# Shaping a nanobody against DNA polymerase III subunit psi

A glutamine sits in a loop just past a helix of the target, DNA polymerase III subunit psi from Ferrimonas, offering hydrogen bonds through both its side chain and its backbone. Leucines lie nearby, and a second helix brings a tryptophan to the site. Every verdict on binding here, like every structure, comes from computation rather than measurement.

Target sequence: MSKLSNKLSLRHTAVLQQMGITPYVVPEKPAELCLVNVDDSALQHPLILDVLALLQLEPSQCKVAPEQATVKAKRYWQLKHDMPTRPTHLNTATLAELAEPAAKRRLWQRLQSWL

Starting nanobody: DVQLVESGGGLVQAGGSLRLSCAASGFTISSYTMYWGRQAPGKGREWVSGIRRKSGSPAYASSVKGRFTISRDNAKNTLYLQMNNLKPEDTALYYCARYTRLLGLDDFDGLLHWGQGTQVTVSS

Modelled complex:
């Protein structure tokens, strides 16, 4: 593991030092994919898992975010407004709306350029 | 007519190695994202490895990373899976799959074209 030189949380650093523990910080790699407008339960959802398999990703390589992407990632899947796919952004209907067959077909269409 | 035919499975002791082959006909493998999956007795299919059409980069499930290597030989139109340091939990029917590019399908299973599979059995 590597050590970063600054910007550990002041509170975390202080607590560890009071316990006599030297902080050891591992640099955070960008996630392969961030899912936006979903919560952690999405990473167990059958449709999400199907898409991850097509992308050759495991849930452990992914992060989720609420309404706005606040996580650094290589690519983003925004489950909000269905829009054309971009190299770093997949834009689809919400997870709830994707229960509908027509929305699922559009998802497969949007996903094709990433495959 | 698209066909995928797996071979190279067998019985091997733990720690051993096998190389699986997937001979493709009816399409050019370099033009499609290709996958290896497996199905252990009494369990669902799981993704094992893949090679991406656009980048050509390989990907692996965490359970096999560092032990398995996916590759392809475009001249032979064949996909390979080199499996090293095999464990009893690797025992499964192994199959290859191609992304079909058929749009308008409702379900996930229709998005992949599967081979028949080849059995790998790892004894302890």
């Amino acid at each position: 593991m590597s050590k970063l030189s600054n910007k550990l949380s002041l509170r975390h650093t202080a607590v560890l030092q009071q316990m006599g523990i030297t902080p050891y910080v591992v640099p955070e790699k960008p996630a392969e994919l961030c899912l936006v407008n979903v919560d952690d339960s999405a990473l167990q959802h059958p449709l999400i898992l199907d898409v991850l398999a097509l992308l050759q990703l495991e849930p452990s390589q992914c992060k989720v975010a609420p309404e706005q992407a606040t996580v650094k990632a290589k690519r983003y899947w925004q489950l909000k407004h269905d829009m054309p796919t971009r190299p770093t952004h997949l834009n689809t209907a919400t997870l709830a709306e994707l229960a509908e067959p027509a929305a699922k077909r559009r998802l497969w269409q949007r996903l094709q350029s990433w495959l | 007519d698209v066909q995928l035919v797996e071979s190279g499975g067998g019985l091997v002791q733990a720690g051993g190695s096998l190389r699986l082959s997937c001979a493709a006909s009816g399409f050019t493998i370099s033009s499609y994202t290709m996958y290896w999956g497996r199905q252990a007795p009494g369990k669902g299919r799981e993704w094992v490895s893949g090679i991406r059409r656009k980048s050509g980069s390989p990907a692996y499930a965490s359970s096999v990373k560092g032990r398995f290597t996916i590759s392809r030989d475009n001249a032979k139109n064949t996909l390979y899976l080199q499996m090293n340091n095999l464990k009893p939990e690797d025992t499964a029917l192994y199959y290859c799959a191609r992304y079909t590019r058929l749009l308008g399908l409702d379900d996930f299973d229709g998005l992949l074209h599967w081979g028949q599979g080849t059995q790998v059995t790892v004894s302890s």

At the start, the binder's Met34, Tyr35, Trp47 and Arg52 surround that glutamine, Gln56, while its CDR3 loop reaches the target's Asp50, Leu54, Arg105, Trp108 and Leu115. Mutations are always in the binder. Each mutant is made from and compared with the working design, the best so far.

## The Gln56 loop and the neighbouring helices

What does Thr33His + Gly50Trp do? It is predicted to bind far worse. Binder Thr33 and Gly50 only graze the target's Gln56, and the mutant cannot be placed reliably. Rings may be too bulky for these positions, although neither mutation is tested alone.

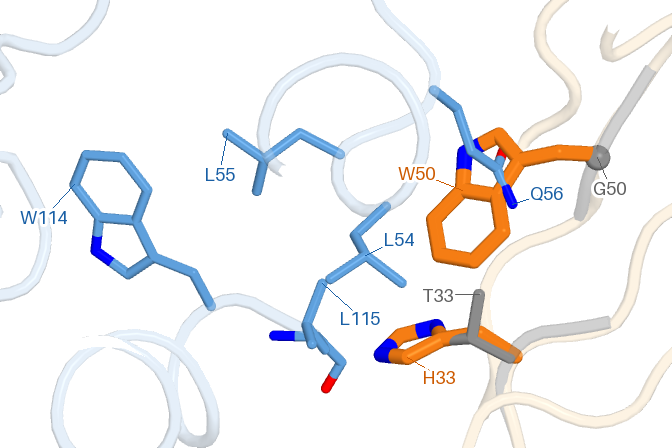
Gly50Trp and Thr33His are laid onto the earlier pose, with old side chains gray, new ones orange, and target residues including Gln56 and Leu115 blue. Dashes in these pictures mark polar contacts in a single prediction; the text counts only contacts that most of the models share.

How does Tyr99Leu + Asp106Ser fare? It ranks about the same and is not kept. Binder Leu99 still meets the target's Leu115 but loses its Leu54. Binder Ser106 gives up a salt bridge to target Arg105, instead resting against that residue and Pro101 and making a backbone hydrogen bond with target Trp108. The binder's Phe108 also reaches that tryptophan, so gains may offset losses.

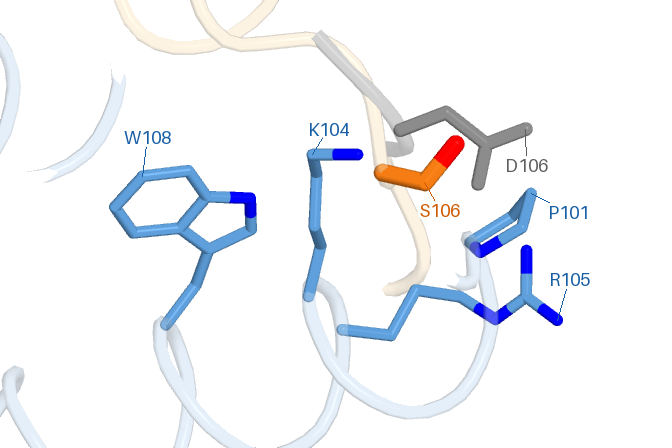
Asp106Ser is shown with the target's Pro101, Lys104, Arg105 and Trp108.

What follows from Leu105Tyr + Phe108Leu? Computed binding goes down sharply. Binder Phe108 lies against the target's Asp50 and Leu54 beforehand, whereas binder Leu105 is peripheral. Losing the broad aromatic face is a plausible cause, but there is no dependable structure to confirm it.

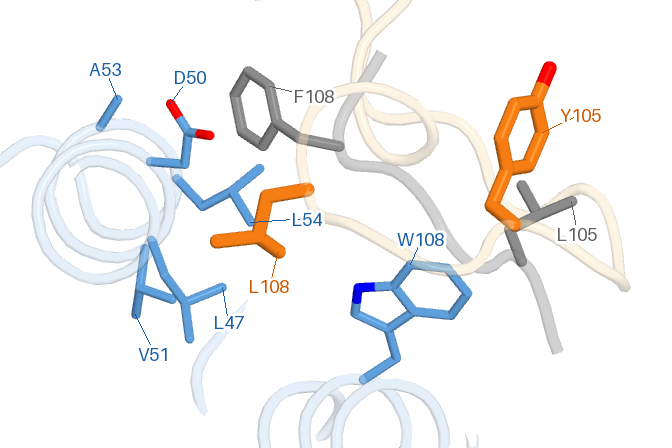
Phe108Leu and Leu105Tyr appear with target residues including Asp50, Leu54 and Trp108.

Where does Ile51Val + Ala59Thr + Leu112Phe rank? It ranks better and becomes the working design. Binder Ala59 hardly reaches the target's Gln56, but Thr59 rests against it and hydrogen bonds to it, as a small hydroxyl-bearing side chain can. Binder Val51 stays marginal, Phe112 takes over the contact with target Leu54, and the binder's Arg52 gains a hydrogen bond to the backbone of target Leu55. Threonine offers the most visible explanation, but the credit belongs to the set.

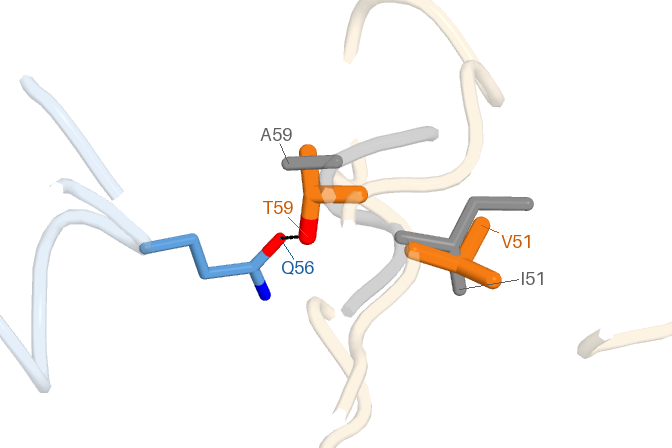
Ala59Thr and Ile51Val are shown beside the target's Gln56.

## The target's backbone and the Leu54 patch

What happens with Thr33Ala + Tyr35Phe + Arg53Ser? Predicted binding is much worse. Binder Tyr35 and Arg53 hydrogen bond to the target's backbone at Leu54 and Leu115, respectively, while binder Thr33 makes little contact. No convincing complex emerges, but phenylalanine lacks the hydroxyl and serine lacks the reach, so those bonds are probably lost.

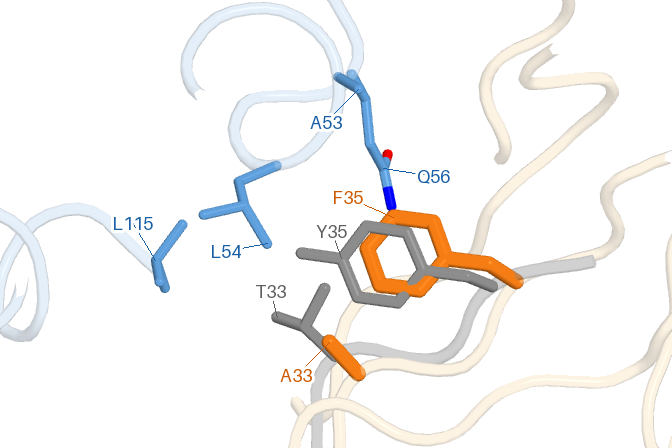
Tyr35Phe and Thr33Ala appear with the target's Ala53, Leu54, Gln56 and Leu115.

How does Arg52Leu + Phe108His + Phe112Ala compare? It ranks far worse, and its position on the target is uncertain. Leucine cannot reproduce the bonds from binder Arg52 to the target's Leu55 and Gln56 backbone. The phenylalanines covering target Leu54 also give way to a more polar ring and a methyl group. Any of these changes could be responsible.

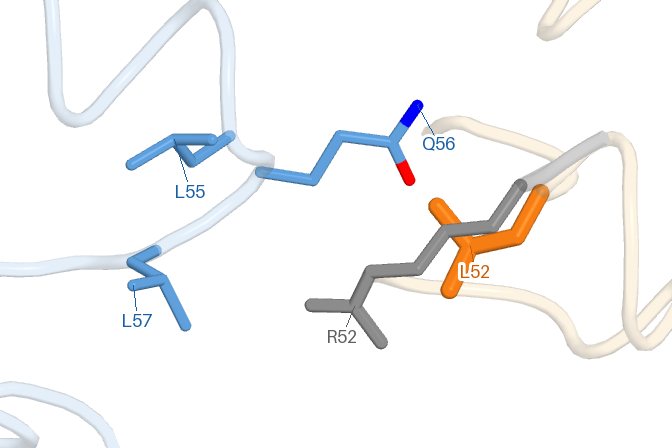
Arg52Leu is overlaid on the earlier pose beside the target's Leu55, Gln56 and Leu57.

What is the effect of Leu105Arg + Phe108Arg? Computed binding falls a long way. In the working design, binder Phe108 touches the target's Asp50, Leu54 and Trp108, and binder Leu105 skims target Arg105. Arginine could in principle pair with the aspartate, but no reliable arrangement is found. Positive charges may be ill suited to a partly hydrophobic surface that already carries an arginine.

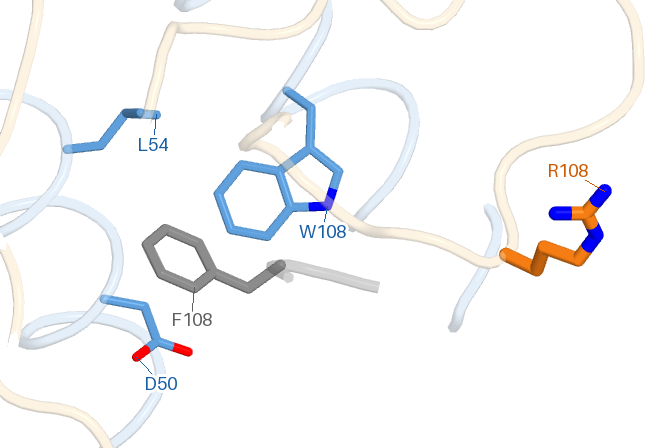
Phe108Arg is placed on the earlier pose among the target's Asp50, Leu54 and Trp108.

What about Arg52Asn + Phe108Leu? This mutant is predicted to bind much worse and yields no trustworthy structure. Asparagine remains polar and leucine remains hydrophobic, so general character seems insufficient. The binder may need arginine's length to reach the target's loop backbone, phenylalanine's ring to span its helices, or both.

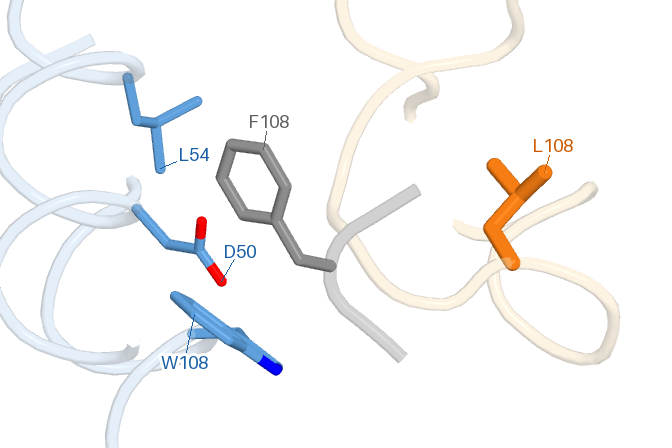
Phe108Leu is laid onto the earlier pose near the target's Asp50, Leu54 and Trp108.

How does Arg52Val + Leu105Ala + Phe112Met turn out? It ranks worse. Binder Val52 loses the hydrogen bonds to the target's Leu55 and Gln56, and binder Met112 only brushes target Leu54. The binder's Ala105 gains a backbone hydrogen bond with target Trp108, apparently too little to compensate.

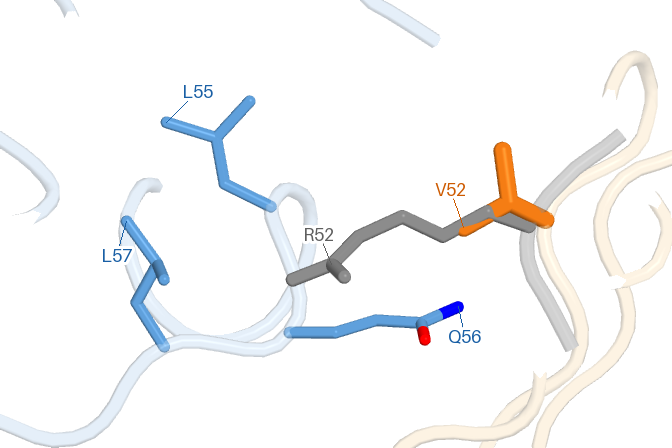
Arg52Val is shown with the target's Leu55, Gln56 and Leu57.

## CDR3 along the helices

What does Leu103His + Leu111Phe bring? Computed binding drops steeply. Binder Leu111 sits against the target's Trp108, whereas binder Leu103 lies at the fringe, near target Gln109 and Gln112. A rigid ring may not fit where leucine meets the tryptophan, though the mutant's placement is too uncertain to tell.

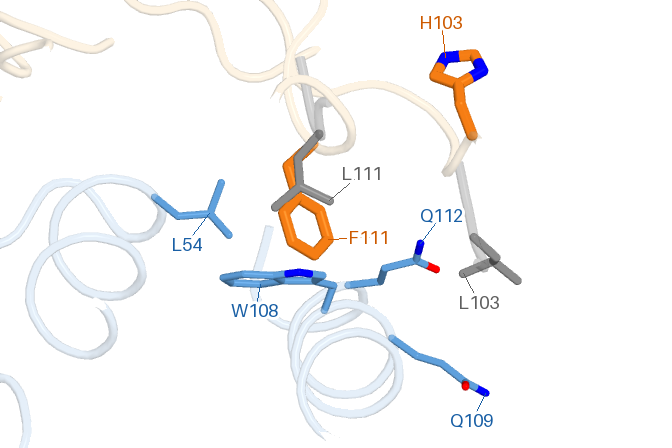
Leu111Phe and Leu103His are overlaid on the earlier pose with the target's Leu54, Trp108, Gln109 and Gln112.

How does Leu102Phe + Leu103Asn fare? It is predicted to bind better, and both mutations join the working design. Binder Phe102 keeps the backbone hydrogen bond with target Gln112 and now lies across the target's Arg105, Trp108 and Gln109. Binder Asn103 makes no lasting contact, while the binder's Asp106 gains a backbone hydrogen bond with target Trp108. The ring's wider coverage of the helix is the likeliest reason, although asparagine may help by shaping the loop.

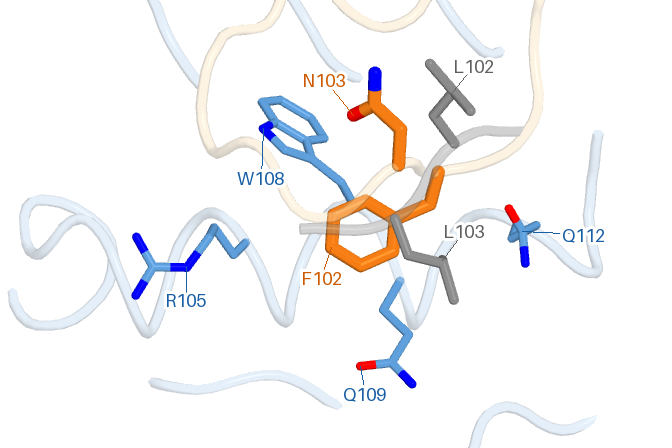
Leu102Phe and Leu103Asn appear with the target's Arg105, Trp108, Gln109 and Gln112.

Where does Arg52Lys + Tyr99Thr + Leu111Thr land? It ranks far worse, with no well-defined complex. Lysine keeps the charge of binder Arg52 but lacks its branched hydrogen-bonding group. The threonines replace larger side chains that cover the target's Leu54, Leu115 and Trp108, so polar and hydrophobic contacts may both suffer.

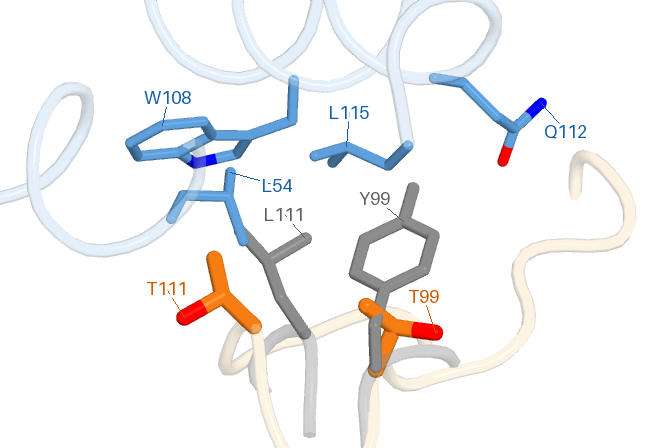
Leu111Thr and Tyr99Thr are placed on the earlier pose beside the target's Leu54, Trp108, Gln112 and Leu115.

What comes of Tyr99Val + Leu105Ser + Phe108Leu? Computed binding goes far down. Binder Val99 loses target Leu115, binder Leu108 loses target Asp50, and the new serine has no stable partner. The nanobody shifts, and its Met34 and Arg52 lose their hydrogen bonds around target Gln56, although its Asp106 gains a salt bridge to target Arg105. Smaller CDR3 side chains thus seem to unsettle other loops too.

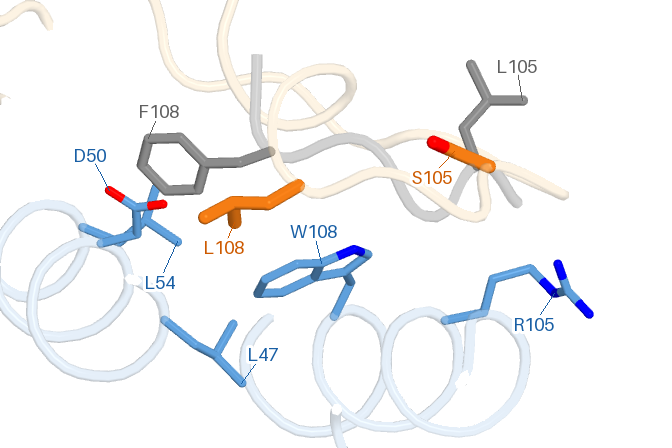
Phe108Leu and Leu105Ser are shown with target residues including Asp50, Leu54, Arg105 and Trp108.

What does Asp107Met + Phe112Leu do? It is predicted to bind worse. Binder Asp107 grazes target Trp108, and methionine finds no consistent contact. Binder Leu112 touches the target's Leu54 and Asp50, with a backbone hydrogen bond to the latter, but the nanobody moves. Its Gly44, Glu46 and Tyr99 gain contacts while its Met34 and Arg52 lose their bonds around target Gln56, apparently a poor exchange.

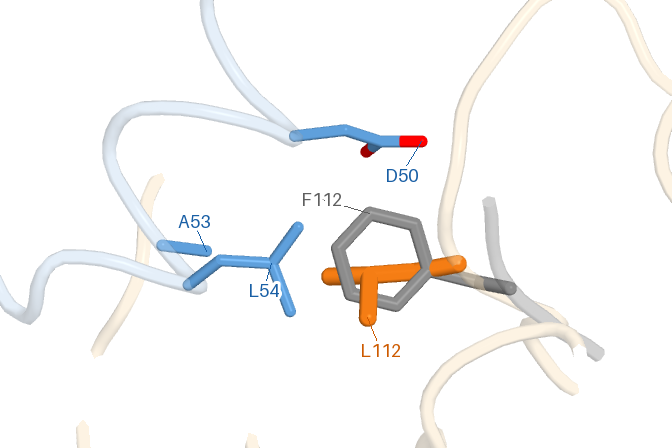
Phe112Leu is shown near the target's Asp50, Ala53 and Leu54, with the old binder laid onto the new pose.

How does Tyr99Trp + Gly104Arg compare? It ranks worse. Binder Trp99 keeps target Leu115 but trades the target's Leu54 for its Gln112, and the new arginine, replacing a peripheral glycine, holds no contact. Binder Phe102 also comes away from the target's Arg105, Trp108 and Gln109. Either a larger ring or the loss of a flexible glycine could be reshaping CDR3.

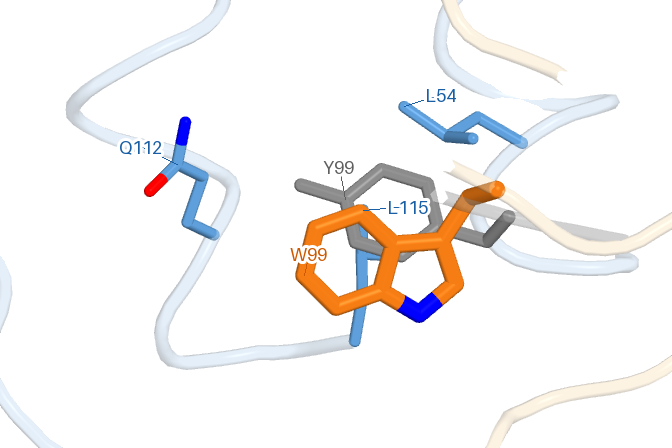
Tyr99Trp appears with the target's Leu54, Gln112 and Leu115.

## Across the loop and the target's C-terminal end

What happens with Thr33Val + Val51Leu + Phe108Arg? Predicted binding is far worse, and the mutant cannot be positioned with confidence. Binder Thr33 and Val51 make only glancing contact, while binder Phe108 rests on the target's Asp50 and Trp108. Suspicion falls on swapping that ring for a charge, as in the earlier Phe108Arg mutant.

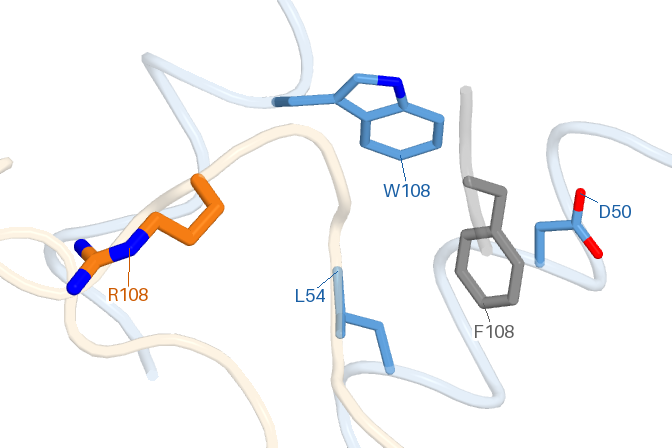
Phe108Arg is overlaid on the earlier pose with the target's Asp50, Leu54 and Trp108.

What is the result of Gly50His + Arg52Ser + Thr59His? Computed binding declines sharply. These positions all lie near the target's Gln56, to which binder Arg52 and Thr59 hydrogen bond. Serine may be too short and the histidines too crowded, but no credible structure is available to check.

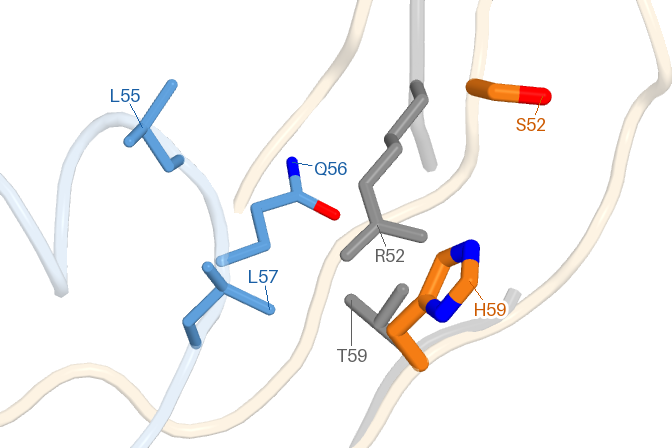
Arg52Ser and Thr59His are laid onto the earlier pose beside the target's Leu55, Gln56 and Leu57.

Where does Thr33Ala + Tyr99Phe + Phe102Trp rank? It ranks much worse. Binder Trp102 keeps the target's Arg105 and Trp108 but loses its Gln109 and the backbone bond with its Gln112. Binder Phe99 retains the leucine contacts and adds target Gln112, while the alanine stays marginal. Elsewhere the binder's Val51 gains a backbone bond with target Gln56, but its Trp47 and Asp106 lose contacts and its Arg52 nears target Arg75. Scattered losses and charge repulsion may add up.

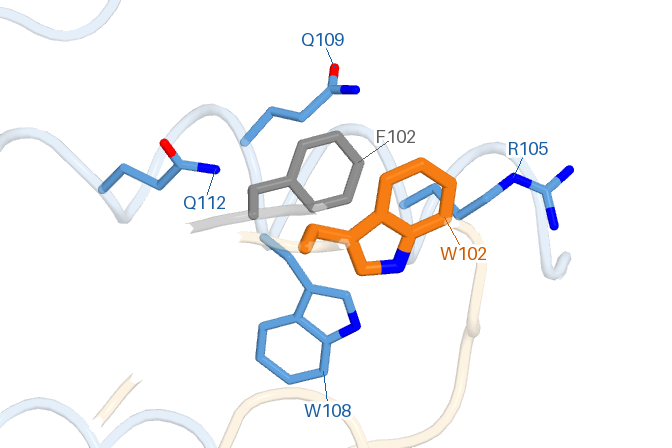
Phe102Trp is shown with the target's Arg105, Trp108, Gln109 and Gln112.

How does Arg53Ser + Asp106Phe turn out? It is predicted to bind far worse. Binder Ser53 loses the hydrogen bond to the backbone of target Leu115. Binder Phe106 keeps the target's Arg105 and Trp108 but leaves its Pro101 and Lys104, and the binder's Met34 and Arg52 lose their bonds to target Gln56. Both Arg53Ser mutants fare poorly, which suggests the arginine matters without isolating it.

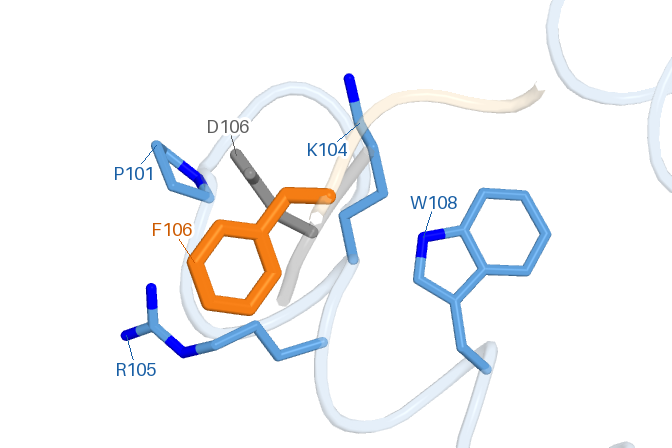
Asp106Phe appears with the target's Pro101, Lys104, Arg105 and Trp108.

## The whole interface

The best design carries Ile51Val + Ala59Thr + Leu102Phe + Leu103Asn + Leu112Phe. It ranks far better than the start, and its interface is predicted with moderate confidence.

Final nanobody: DVQLVESGGGLVQAGGSLRLSCAASGFTISSYTMYWGRQAPGKGREWVSGVRRKSGSPTYASSVKGRFTISRDNAKNTLYLQMNNLKPEDTALYYCARYTRFNGLDDFDGLFHWGQGTQVTVSS

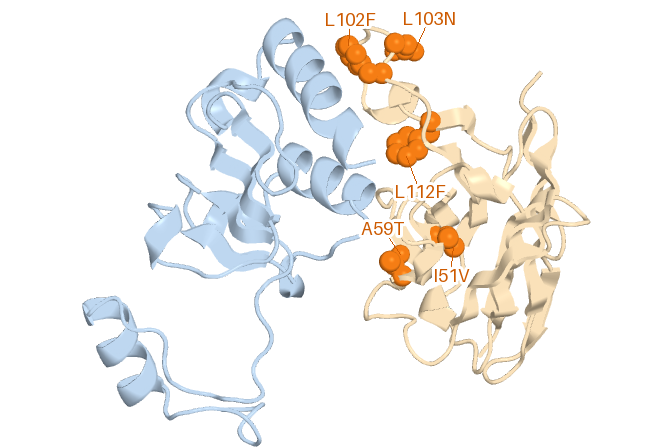
The final complex shows the target in pale blue and the binder in pale orange, with side chains that differ from the start as orange spheres.

Around the target's Gln56, the predictions favor hydrogen bonding: binder Tyr35 and Arg52 reaching the target's backbone, the backbone of binder Met34 assisting, and a threonine at position 59 meeting the glutamine. They also favor a long arginine at binder position 53, bonded to the target's terminal Leu115.

Along the helices, they favor hydrophobic side chains of a particular size. These are phenylalanine at binder positions 102 and 108 and leucine at 111, all against target Trp108, with phenylalanine at 112 against target Leu54. Binder position 99 suits tyrosine, though leucine is tolerated alongside Asp106Ser, and the salt bridge to target Arg105 appears dispensable.

Because every mutant combines mutations, these preferences are inferences. The predictions argue against replacing the binder's Arg52 or Phe108, even conservatively, against shortening its Arg53, and against rings at its position 50 or tryptophan at 99 or 102. They also disfavor new contacts that come at the expense of the hydrogen bonds around the target's Gln56.